Researcher: An arginine stands out at this site, lying among hydrophobic side chains and beside an exposed loop. It belongs to our target, the NIF system FeS cluster assembly NifU N-terminal domain-containing protein from the Microgenomates group.

The target sequence is: MSDLYQAVLLDELKHPQHKQSLPDPDSVARAVNVSCGDDLTVYLKFSSDQTILDIGWQGNGCAIAQVTMSLLSAHIQGKRVKDVMALTQSDLENLIGIKQISLGRVKCLMLGLEAVQRAIQKTKK

The starting binder, an antibody Fv, is: VH: EVQLQQSGPELVKPGASVKMSCKASGYAYDFYATHWVKQKPGQGLEWIGFIDNYSGRPKYNEKFKGKATLTSDKSSSTAYMELSSLTSKDSAVYYCARDDGFTDVLDYWGQGTTLTVSS VL: DVLMTQTPLSLPVSLGDQASISCRSSQSLVDSRGNNYLEWYLQKPGQSPKLLIYKGSNRASGVPDRFSGSGSGTDFTLKISRVEAEDLGVYYCFQTMQYPYTFGGGTKLEIK

Co-folded model of the target and the binder:
Amino acid sequence: MSDLYQAVLLDELKHPQHKQSLPDPDSVARAVNVSCGDDLTVYLKFSSDQTILDIGWQGNGCAIAQVTMSLLSAHIQGKRVKDVMALTQSDLENLIGIKQISLGRVKCLMLGLEAVQRAIQKTKK
Amino acid sequence: EVQLQQSGPELVKPGASVKMSCKASGYAYDFYATHWVKQKPGQGLEWIGFIDNYSGRPKYNEKFKGKATLTSDKSSSTAYMELSSLTSKDSAVYYCARDDGFTDVLDYWGQGTTLTVSS
Amino acid sequence: DVLMTQTPLSLPVSLGDQASISCRSSQSLVDSRGNNYLEWYLQKPGQSPKLLIYKGSNRASGVPDRFSGSGSGTDFTLKISRVEAEDLGVYYCFQTMQYPYTFGGGTKLEIK
């Protein structure tokens, strides 16, 4: 891991993207990691063609959860809902540039995606 | 340059407590986790636990719950381990090591702190 | 707890020999994607441990290519193709599949 990569992730932690609520969201969902007390709330607004028009998020968590949610929020803006539902752990690992996340940290990595996918699922009904 | 500088050797009496430090430099400390490992003289390695440097939340090997307390000071990039109710069984070298916060791979280690508990 | 058994406990070699160290776990260290949660560390005399191999087979930065890790699941091997004097010390395997994380008992590589 180079010093430049560390600086990029540290900057993301200090200046998170989309870390705010949204006015008049189409969907709101929360995901929690009960074993450590991390939680994230996600706010989504959709376009008529089923894309993510806007995203906001708030919450507490370890550095991994915060950085991953920040990068994820920027990544999924403008993406189709079905493509976001298909995202996997490997996609998040690639997004943050980390190979082979330890099993004990997977919950922190995945917390934001869980919240996003829950918010999307709420609108399918 | 990545470095973990541990505090100096400790000679203490049974029943006391000791707090040792692990000062990090050369990396974005908040992003990493700090692990602690025990090595008794002439013996192998034993994992004590880690602390998430950002959140300050520790994870312990159950064997060391109640014995070890892990803390982190982000402002000084320093991790601490306090050992309480010391006995001769606690005499060992204690290492800190970093992991990138994702993989639990211990890529840089401190030089170790020698603790001697004797009457 | 996952028991990590290393063999042999002591491995005497001549410089230039090939060396092979075994680590066996009481439980599988491979996940459904094929990733192994097993590291190898070398502790040279009077020094702190240093990372050699991570996740079963990946060499850490600066580790010579004479070191190779192989195996999967419960059986892992560290090989040194041509032992040099700087390779002497105690080798430990370490699992990060489940808490508590555990080290093997160590294998001392020493000159005959």
């Amino acid at each position: 891991m180079s010093d430049l990569y560390q600086a990029v992730l540290l900057d993301e932690l200090k200046h998170p993207q989309h870390k705010q609520s949204l006015p008049d969201p189409d969907s709101v969902a929360r995901a929690v990691n009960v074993s450590c007390g991390d939680d994230l709330t996600v706010y989504l607004k959709f376009s008529s063609d089923q894309t993510i028009l806007d995203i906001g998020w708030q919450g507490n968590g370890c550095a991994i959860a915060q950085v991953t949610m920040s990068l994820l929020s920027a990544h999924i803006q403008g993406k189709r809902v079905k493509d976001v539902m298909a995202l996997t752990q490997s996609d998040l690992e690639n997004l943050i540039g980390i190979k082979q996340i330890s099993l004990g940290r997977v919950k922190c990595l995945m917390l934001g995606l869980e919240a996003v996918q829950r918010a999307i699922q709420k609108t399918k009904k | 340059e990545v470095q973990l500088q541990q505090s100096g050797p400790e000679l203490v009496k049974p029943g006391a407590s000791v707090k040792m430090s692990c000062k990090a430099s050369g990396y974005a400390y908040d992003f990493y986790a700090t692990h602690w490992v025990k090595q008794k003289p002439g013996q192998g390695l034993e994992w004590i636990g880690f602390i998430d440097n950002y959140s300050g939340r520790p994870k312990y090997n159950e064997k060391f719950k109640g014995k070890a307390t892990l803390t982190s000071d982000k402002s000084s990039s320093t991790a601490y381990m306090e050992l309480s109710s010391l006995t001769s069984k606690d005499s060992a070298v204690y290492y800190c090591a970093r992991d990138d916060g994702f993989t639990d791979v211990l890529d840089y280690w401190g030089q170790g702190t020698t603790l001697t508990v004797s009457s | 707890d996952v028991l990590m058994t290393q063999t042999p406990l002591s491995l005497p070699v001549s410089l230039g020999d090939q060396a092979s160290i075994s680590c066996r776990s009481s439980q599988s260290l491979v996940d459904s994607r094929g990733n192994n949660y097993l590291e190898w560390y070398l502790q040279k005399p009077g020094q702190s441990p240093k990372l050699l191999i991570y996740k079963g087979s990946n060499r850490a930065s600066g580790v010579p290519d004479r070191f190779s890790g192989s195996g999967s699941g419960t059986d892992f091997t560290l090989k040194i193709s041509r032992v040099e004097a700087e390779d002497l010390g105690v080798y430990y395997c370490f699992q990060t599949m489940q808490y508590p994380y555990t080290f093997g008992g160590g294998t001392k590589l020493e000159i005959k």

Modeller: Every structure and binding change here comes from computational prediction, with nothing measured at the bench. Binder residues carry H: or L: for the heavy or light chain, target residues have no prefix, and numbering runs sequentially along each chain.

That arginine is Arg105. At the start it forms salt bridges with H:Asp99 and H:Asp104 of CDR-H3, while H:Phe102 lies against Ile64, Ile96, Ile98 and Ile101. CDR-H1 covers the helix bearing Gln6, Leu9 and Leu10, and the light chain meets the stretch around Gln100 and Leu103.

Researcher: How does the variant with glycine in place of H:Asp104 bind, compared with the starting design?

Modeller: It is predicted to bind more weakly, so the start remains the incumbent, our best design so far. The aspartate rests against Ser102, hydrogen bonds to it and pairs with Arg105. Glycine has no side chain to do this and makes a loop more flexible. Either could explain the loss, but the variant has no reliable pose to check.

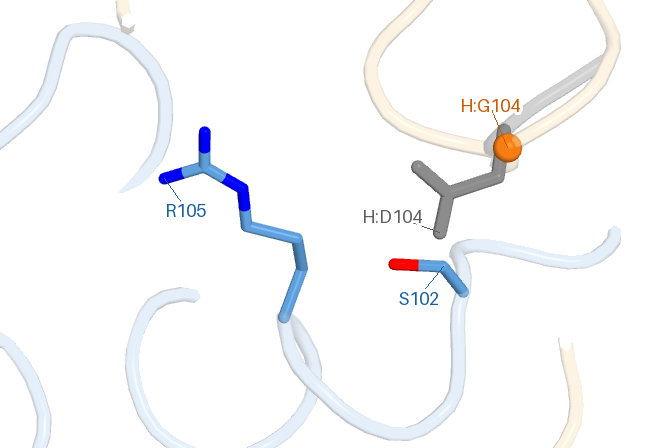
Glycine in place of H:Asp104, with the old side chain in gray, the new residue in orange and the target's Ser102 and Arg105 in blue. Here and below, any dashes link polar atoms that lie close in one sampled model; some don't hold up in repeat predictions, and the text doesn't count them.

Researcher: Does leucine in place of L:Tyr99 leave affinity intact?

Modeller: No, predicted affinity drops, and the tyrosine stays. Either residue at this CDR-L3 position only grazes Gly104, so the contacts don't explain the difference.

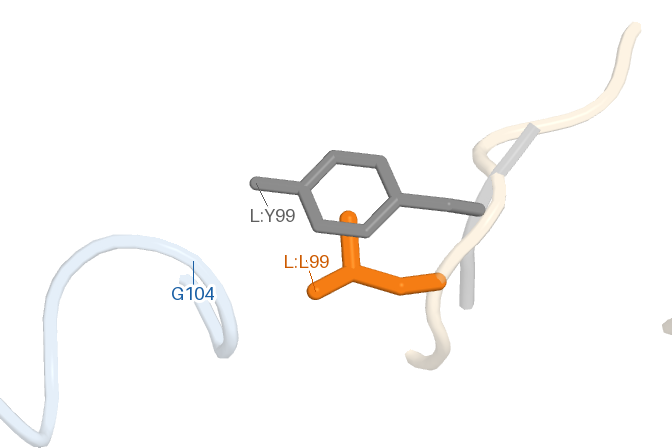
Leucine in place of L:Tyr99, beside the target's Gly104.

Researcher: Would lysine in place of H:Arg57 improve, impair or maintain binding?

Modeller: It is expected to maintain binding, and the incumbent is unchanged. Like the arginine in this CDR-H2 position, lysine hydrogen bonds to the backbone of Cys36 and forms a salt bridge with Asp38. One long, positive side chain apparently substitutes for the other.

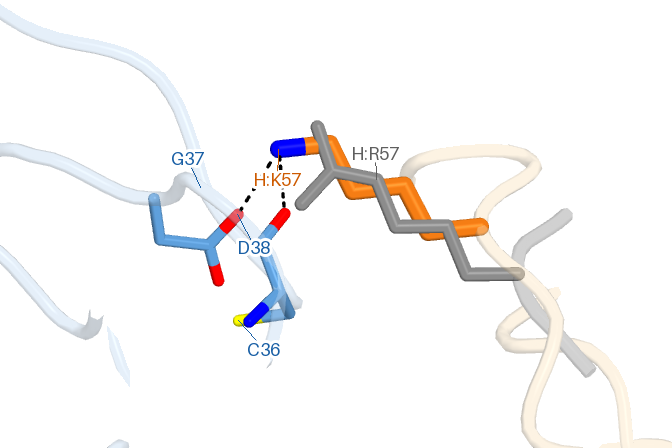
Lysine in place of H:Arg57, with the target's Cys36, Gly37 and Asp38.

Researcher: How does arginine in place of H:Thr103 compare with the incumbent?

Modeller: It binds more tightly in the prediction and becomes the incumbent. The threonine, in CDR-H3, only brushes the target, whereas arginine lies against Ile98 and Gln100. No salt bridge appears, so its reach may matter more than its charge.

The surroundings shift too. The H:Ala28 backbone gains a hydrogen bond to Gln6, H:Phe31 reaches Ile98, and H:Tyr32 meets Met1. Meanwhile H:Gly101 loses its backbone hydrogen bond to Arg105, and H:Phe102 leaves Ile96 and Ile98.

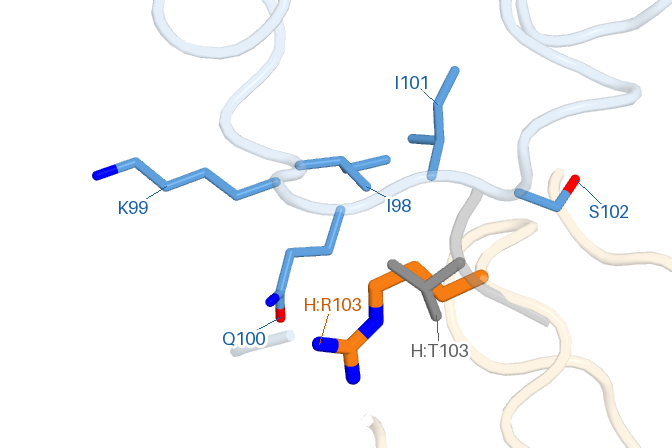
Arginine in place of H:Thr103, with the target's loop from Ile98 to Ser102.

Researcher: Does affinity survive histidine in place of H:Tyr32 together with threonine in place of H:Arg103?

Modeller: No, computed affinity falls sharply, and neither edit is kept. In CDR-H1, histidine retains the tyrosine's hydrogen bond to Gln6 but not its packing against Met1 and Gln6. Threonine exchanges the arginine's contacts with Ile98 and Gln100 for contact with Ile101 and a backbone hydrogen bond to Arg105.

Elsewhere, H:Ala28 loses its bond to Gln6, H:Phe31 moves from Val67 and Ile98 to Ala63, and H:Phe102 picks up Met1 and Leu9. Undoing the earlier gain probably contributes, but the loss can't be divided between the edits.

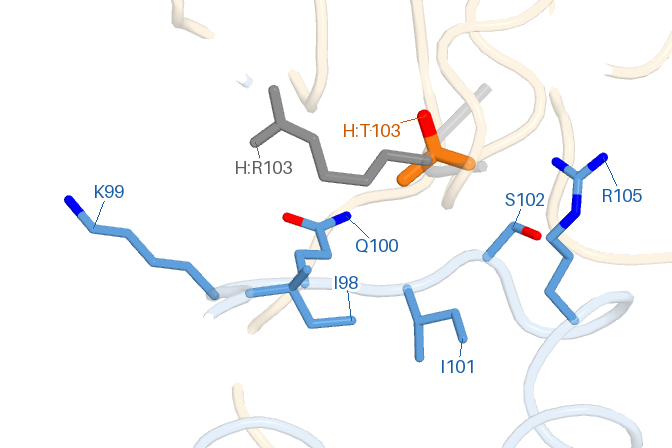
Threonine in place of H:Arg103, with the target's Ile98 to Ser102 and Arg105.

Researcher: What is your estimate for threonine in place of L:Arg33?

Modeller: It is predicted to impair binding, so the arginine stays. From CDR-L1, arginine forms a salt bridge with Glu93, while threonine makes no lasting contact with the target. That alone doesn't establish the bridge as the cause, since a short, branched side chain might also suit this loop poorly.

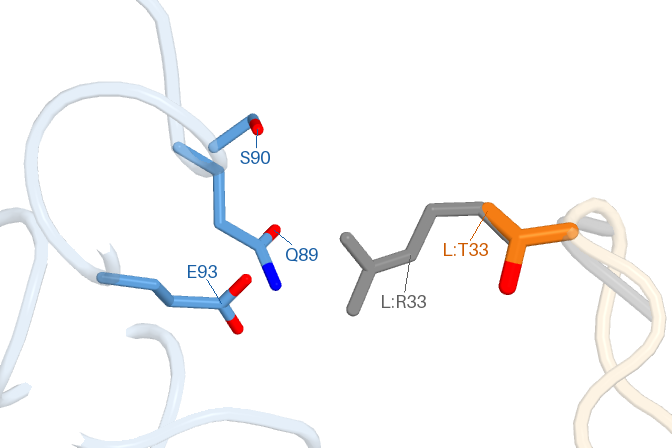
Threonine in place of L:Arg33, with the target's Gln89, Ser90 and Glu93.

Researcher: Describe how the variant with leucine in place of L:Asp31 binds.

Modeller: Its modelled binding is far weaker than the incumbent's, and the edit is dropped. This CDR-L1 aspartate scarcely reaches Leu103, and the leucine variant can't be placed with confidence, so direct contacts offer no explanation. The aspartate may help shape its own loop, though that is conjecture.

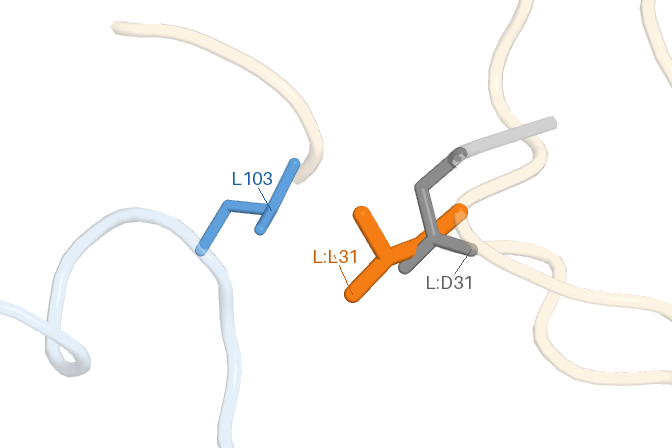
Leucine in place of L:Asp31, near the target's Leu103.

Researcher: Is affinity unchanged with threonine in place of L:Asn35?

Modeller: No, predicted affinity actually increases, and this variant takes over as the incumbent. The asparagine, also in CDR-L1, touches Gln100 and hydrogen bonds to it. Threonine keeps only the packing, so the contacts don't account for the gain.

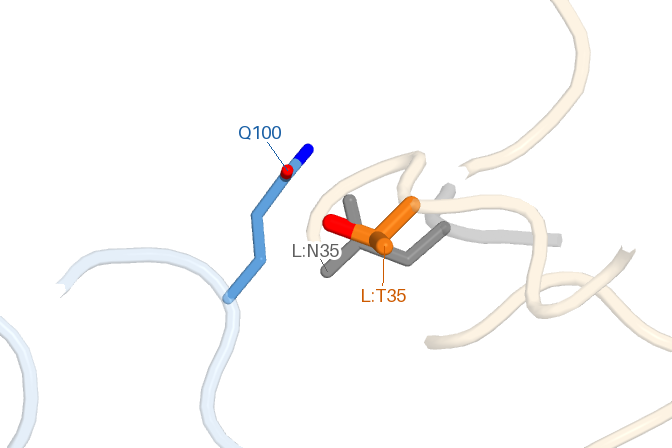
Threonine in place of L:Asn35, beside the target's Gln100.

Researcher: Is leucine in place of H:Phe31 likely to improve, impair or maintain binding?

Modeller: It is expected to improve binding, and it is carried forward. The phenylalanine in CDR-H1 spans Met1, Leu9, Val67 and Ile98. Leucine settles against Gln6 and Leu9 on the helix, and H:Phe102 regains Ile98. A smaller hydrophobic residue may fit the helix while leaving more room for CDR-H3.

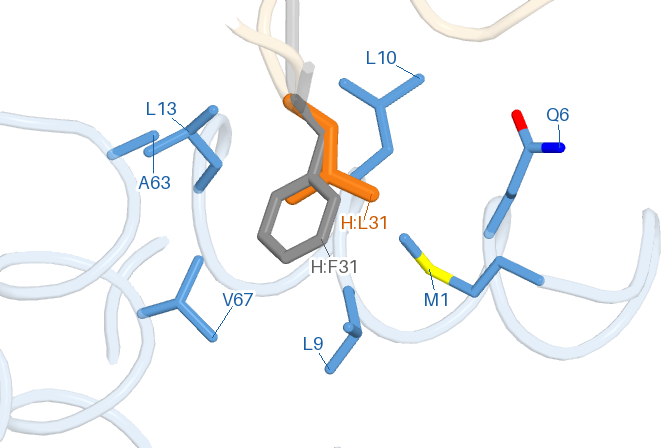
Leucine in place of H:Phe31, with target residues including Met1, Gln6, Leu9 and Val67.

Researcher: How does binding compare with leucine in place of L:Tyr37?

Modeller: It is computed to be weaker, so the incumbent keeps its tyrosine. Both side chains contact Leu103, but with leucine, nearby L:Thr35 loses contact with Gln100. The aromatic ring may help position CDR-L1 against the target's loop.

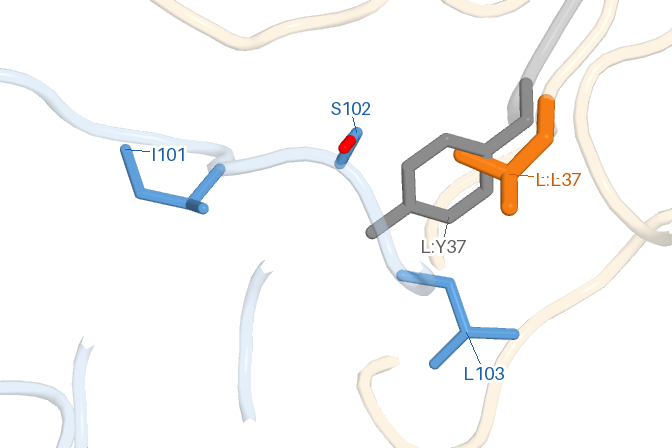
Leucine in place of L:Tyr37, with the target's Ile101, Ser102 and Leu103.

Researcher: Does asparagine in place of L:Thr35 leave affinity intact?

Modeller: Yes, predicted affinity is intact, and the incumbent stays, with threonine. Asparagine hydrogen bonds to Gln100 where threonine rests against it. This reverses an earlier gain at no clear cost, now with H:Leu31 present, so threonine's advantage may be modest or depend on its surroundings.

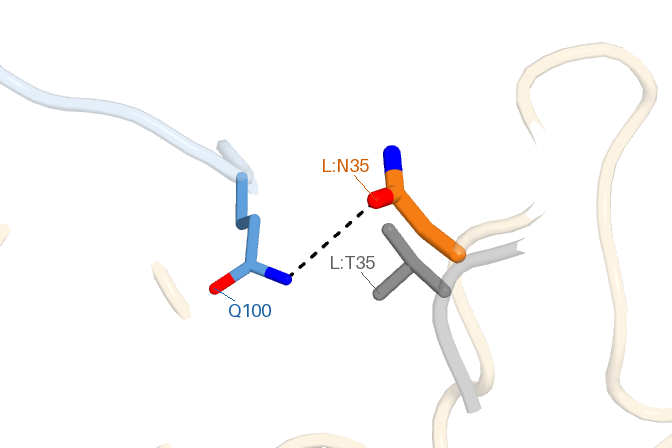
Asparagine in place of L:Thr35, beside the target's Gln100.

Researcher: Estimate the effect of threonine in place of H:Arg57 together with tryptophan in place of H:Phe102.

Modeller: The pair is predicted to improve binding, and both edits enter the incumbent. The arginine, which by now touches Gly37 and bonds to its backbone, takes those contacts and its Asp38 salt bridge with it. Threonine instead sits against Cys36 and hydrogen bonds to that backbone.

In CDR-H3, tryptophan keeps the phenylalanine's contacts with Ala63, Ile64, Ile98, Ile101 and Arg105, along with its backbone hydrogen bonds to Ser102, and adds Leu9 and Ile96. The larger ring plausibly fills this hydrophobic pocket better, but neither edit can be credited alone.

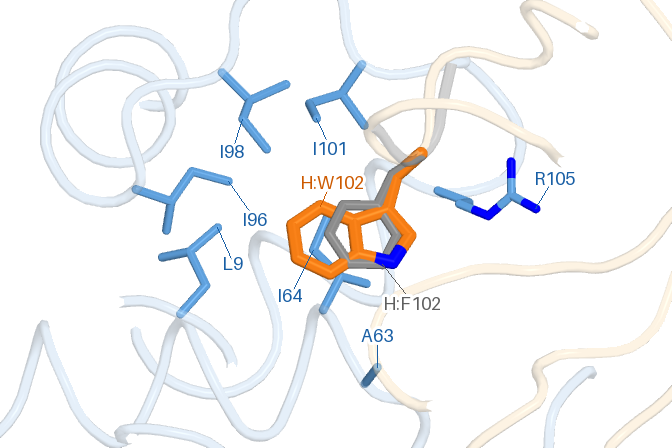
Tryptophan in place of H:Phe102, among the target's Leu9, Ala63, Ile64, Ile96, Ile98, Ile101 and Arg105.

Researcher: How does the variant with threonine in place of H:Trp102 bind?

Modeller: Far more weakly than the incumbent, by prediction, so tryptophan stays. Threonine preserves the backbone bonds to Ser102 and still touches Ile64, Ile98 and Ile101, but it loses Leu9, Ala63, Ile96 and Arg105. H:Asp100 also loses a hydrogen bond to the Met1 backbone. This suggests that backbone pairing can't make up for an underfilled pocket.

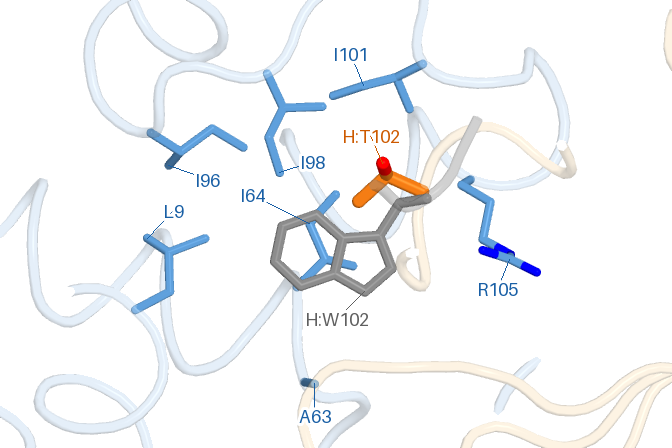
Threonine in place of H:Trp102, with target residues including Leu9, Ile64, Ile96 and Arg105.

Researcher: Does affinity hold with glutamine in place of L:Arg33?

Modeller: Yes, modelled affinity is about the same, and the incumbent keeps arginine. Glutamine loses the Glu93 salt bridge and finds no stable contact of its own. The bridge therefore looks dispensable, and the earlier loss with threonine may reflect that residue's shape or the design it was placed in.

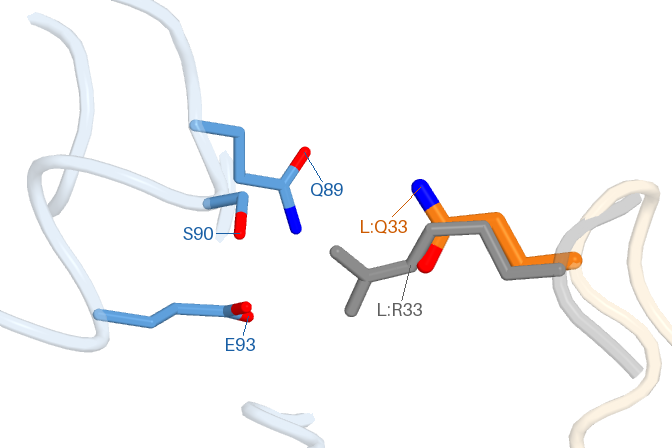
Glutamine in place of L:Arg33, with the target's Gln89, Ser90 and Glu93.

Researcher: Which design is best overall?

Modeller: It is the incumbent with leucine in place of H:Phe31, threonine in place of H:Arg57, tryptophan in place of H:Phe102, arginine in place of H:Thr103 and threonine in place of L:Asn35. It is predicted to bind far better than the start, and its interface is modelled with confidence.

Its sequence is: VH: EVQLQQSGPELVKPGASVKMSCKASGYAYDLYATHWVKQKPGQGLEWIGFIDNYSGTPKYNEKFKGKATLTSDKSSSTAYMELSSLTSKDSAVYYCARDDGWRDVLDYWGQGTTLTVSS VL: DVLMTQTPLSLPVSLGDQASISCRSSQSLVDSRGTNYLEWYLQKPGQSPKLLIYKGSNRASGVPDRFSGSGSGTDFTLKISRVEAEDLGVYYCFQTMQYPYTFGGGTKLEIK

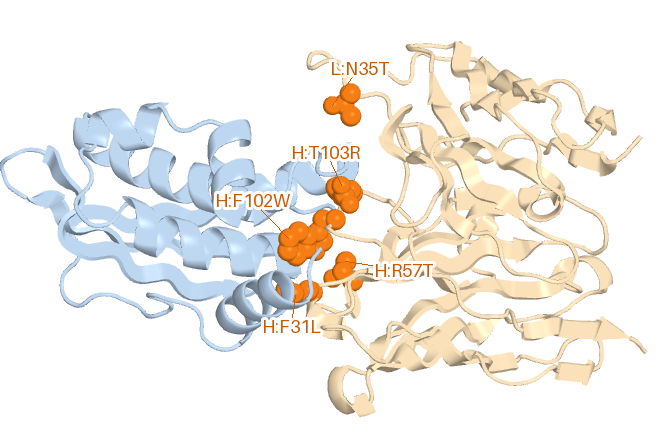
The whole final complex, with the target in pale blue, the binder in pale orange and side chains that differ from the start as orange spheres.

Researcher: What does this target want from a binder?

Modeller: The predictions favor a CDR-H3 with a large aromatic residue at H:102, filling the isoleucine-lined pocket while its backbone pairs with Ser102. Beside it they favor a long side chain, arginine, at H:103 against Ile98 and Gln100, and aspartate at H:104 facing Ser102 and Arg105. On the target's first helix, they prefer leucine to phenylalanine at H:31, with tyrosine retained at H:32, though that position is never edited alone.

In the light chain they favor keeping L:Asp31, L:Tyr37 and L:Tyr99 around Leu103 and Gly104. There is more freedom at the edges: threonine or asparagine at L:35, arginine or glutamine at L:33, and a hydrogen bond donor at H:57, where threonine appears only alongside the H:102 edits.

They argue against a small residue at H:102, glycine at H:104, threonine at L:33, and leucine at L:31, L:37 or L:99, even where the original residue hardly meets the target.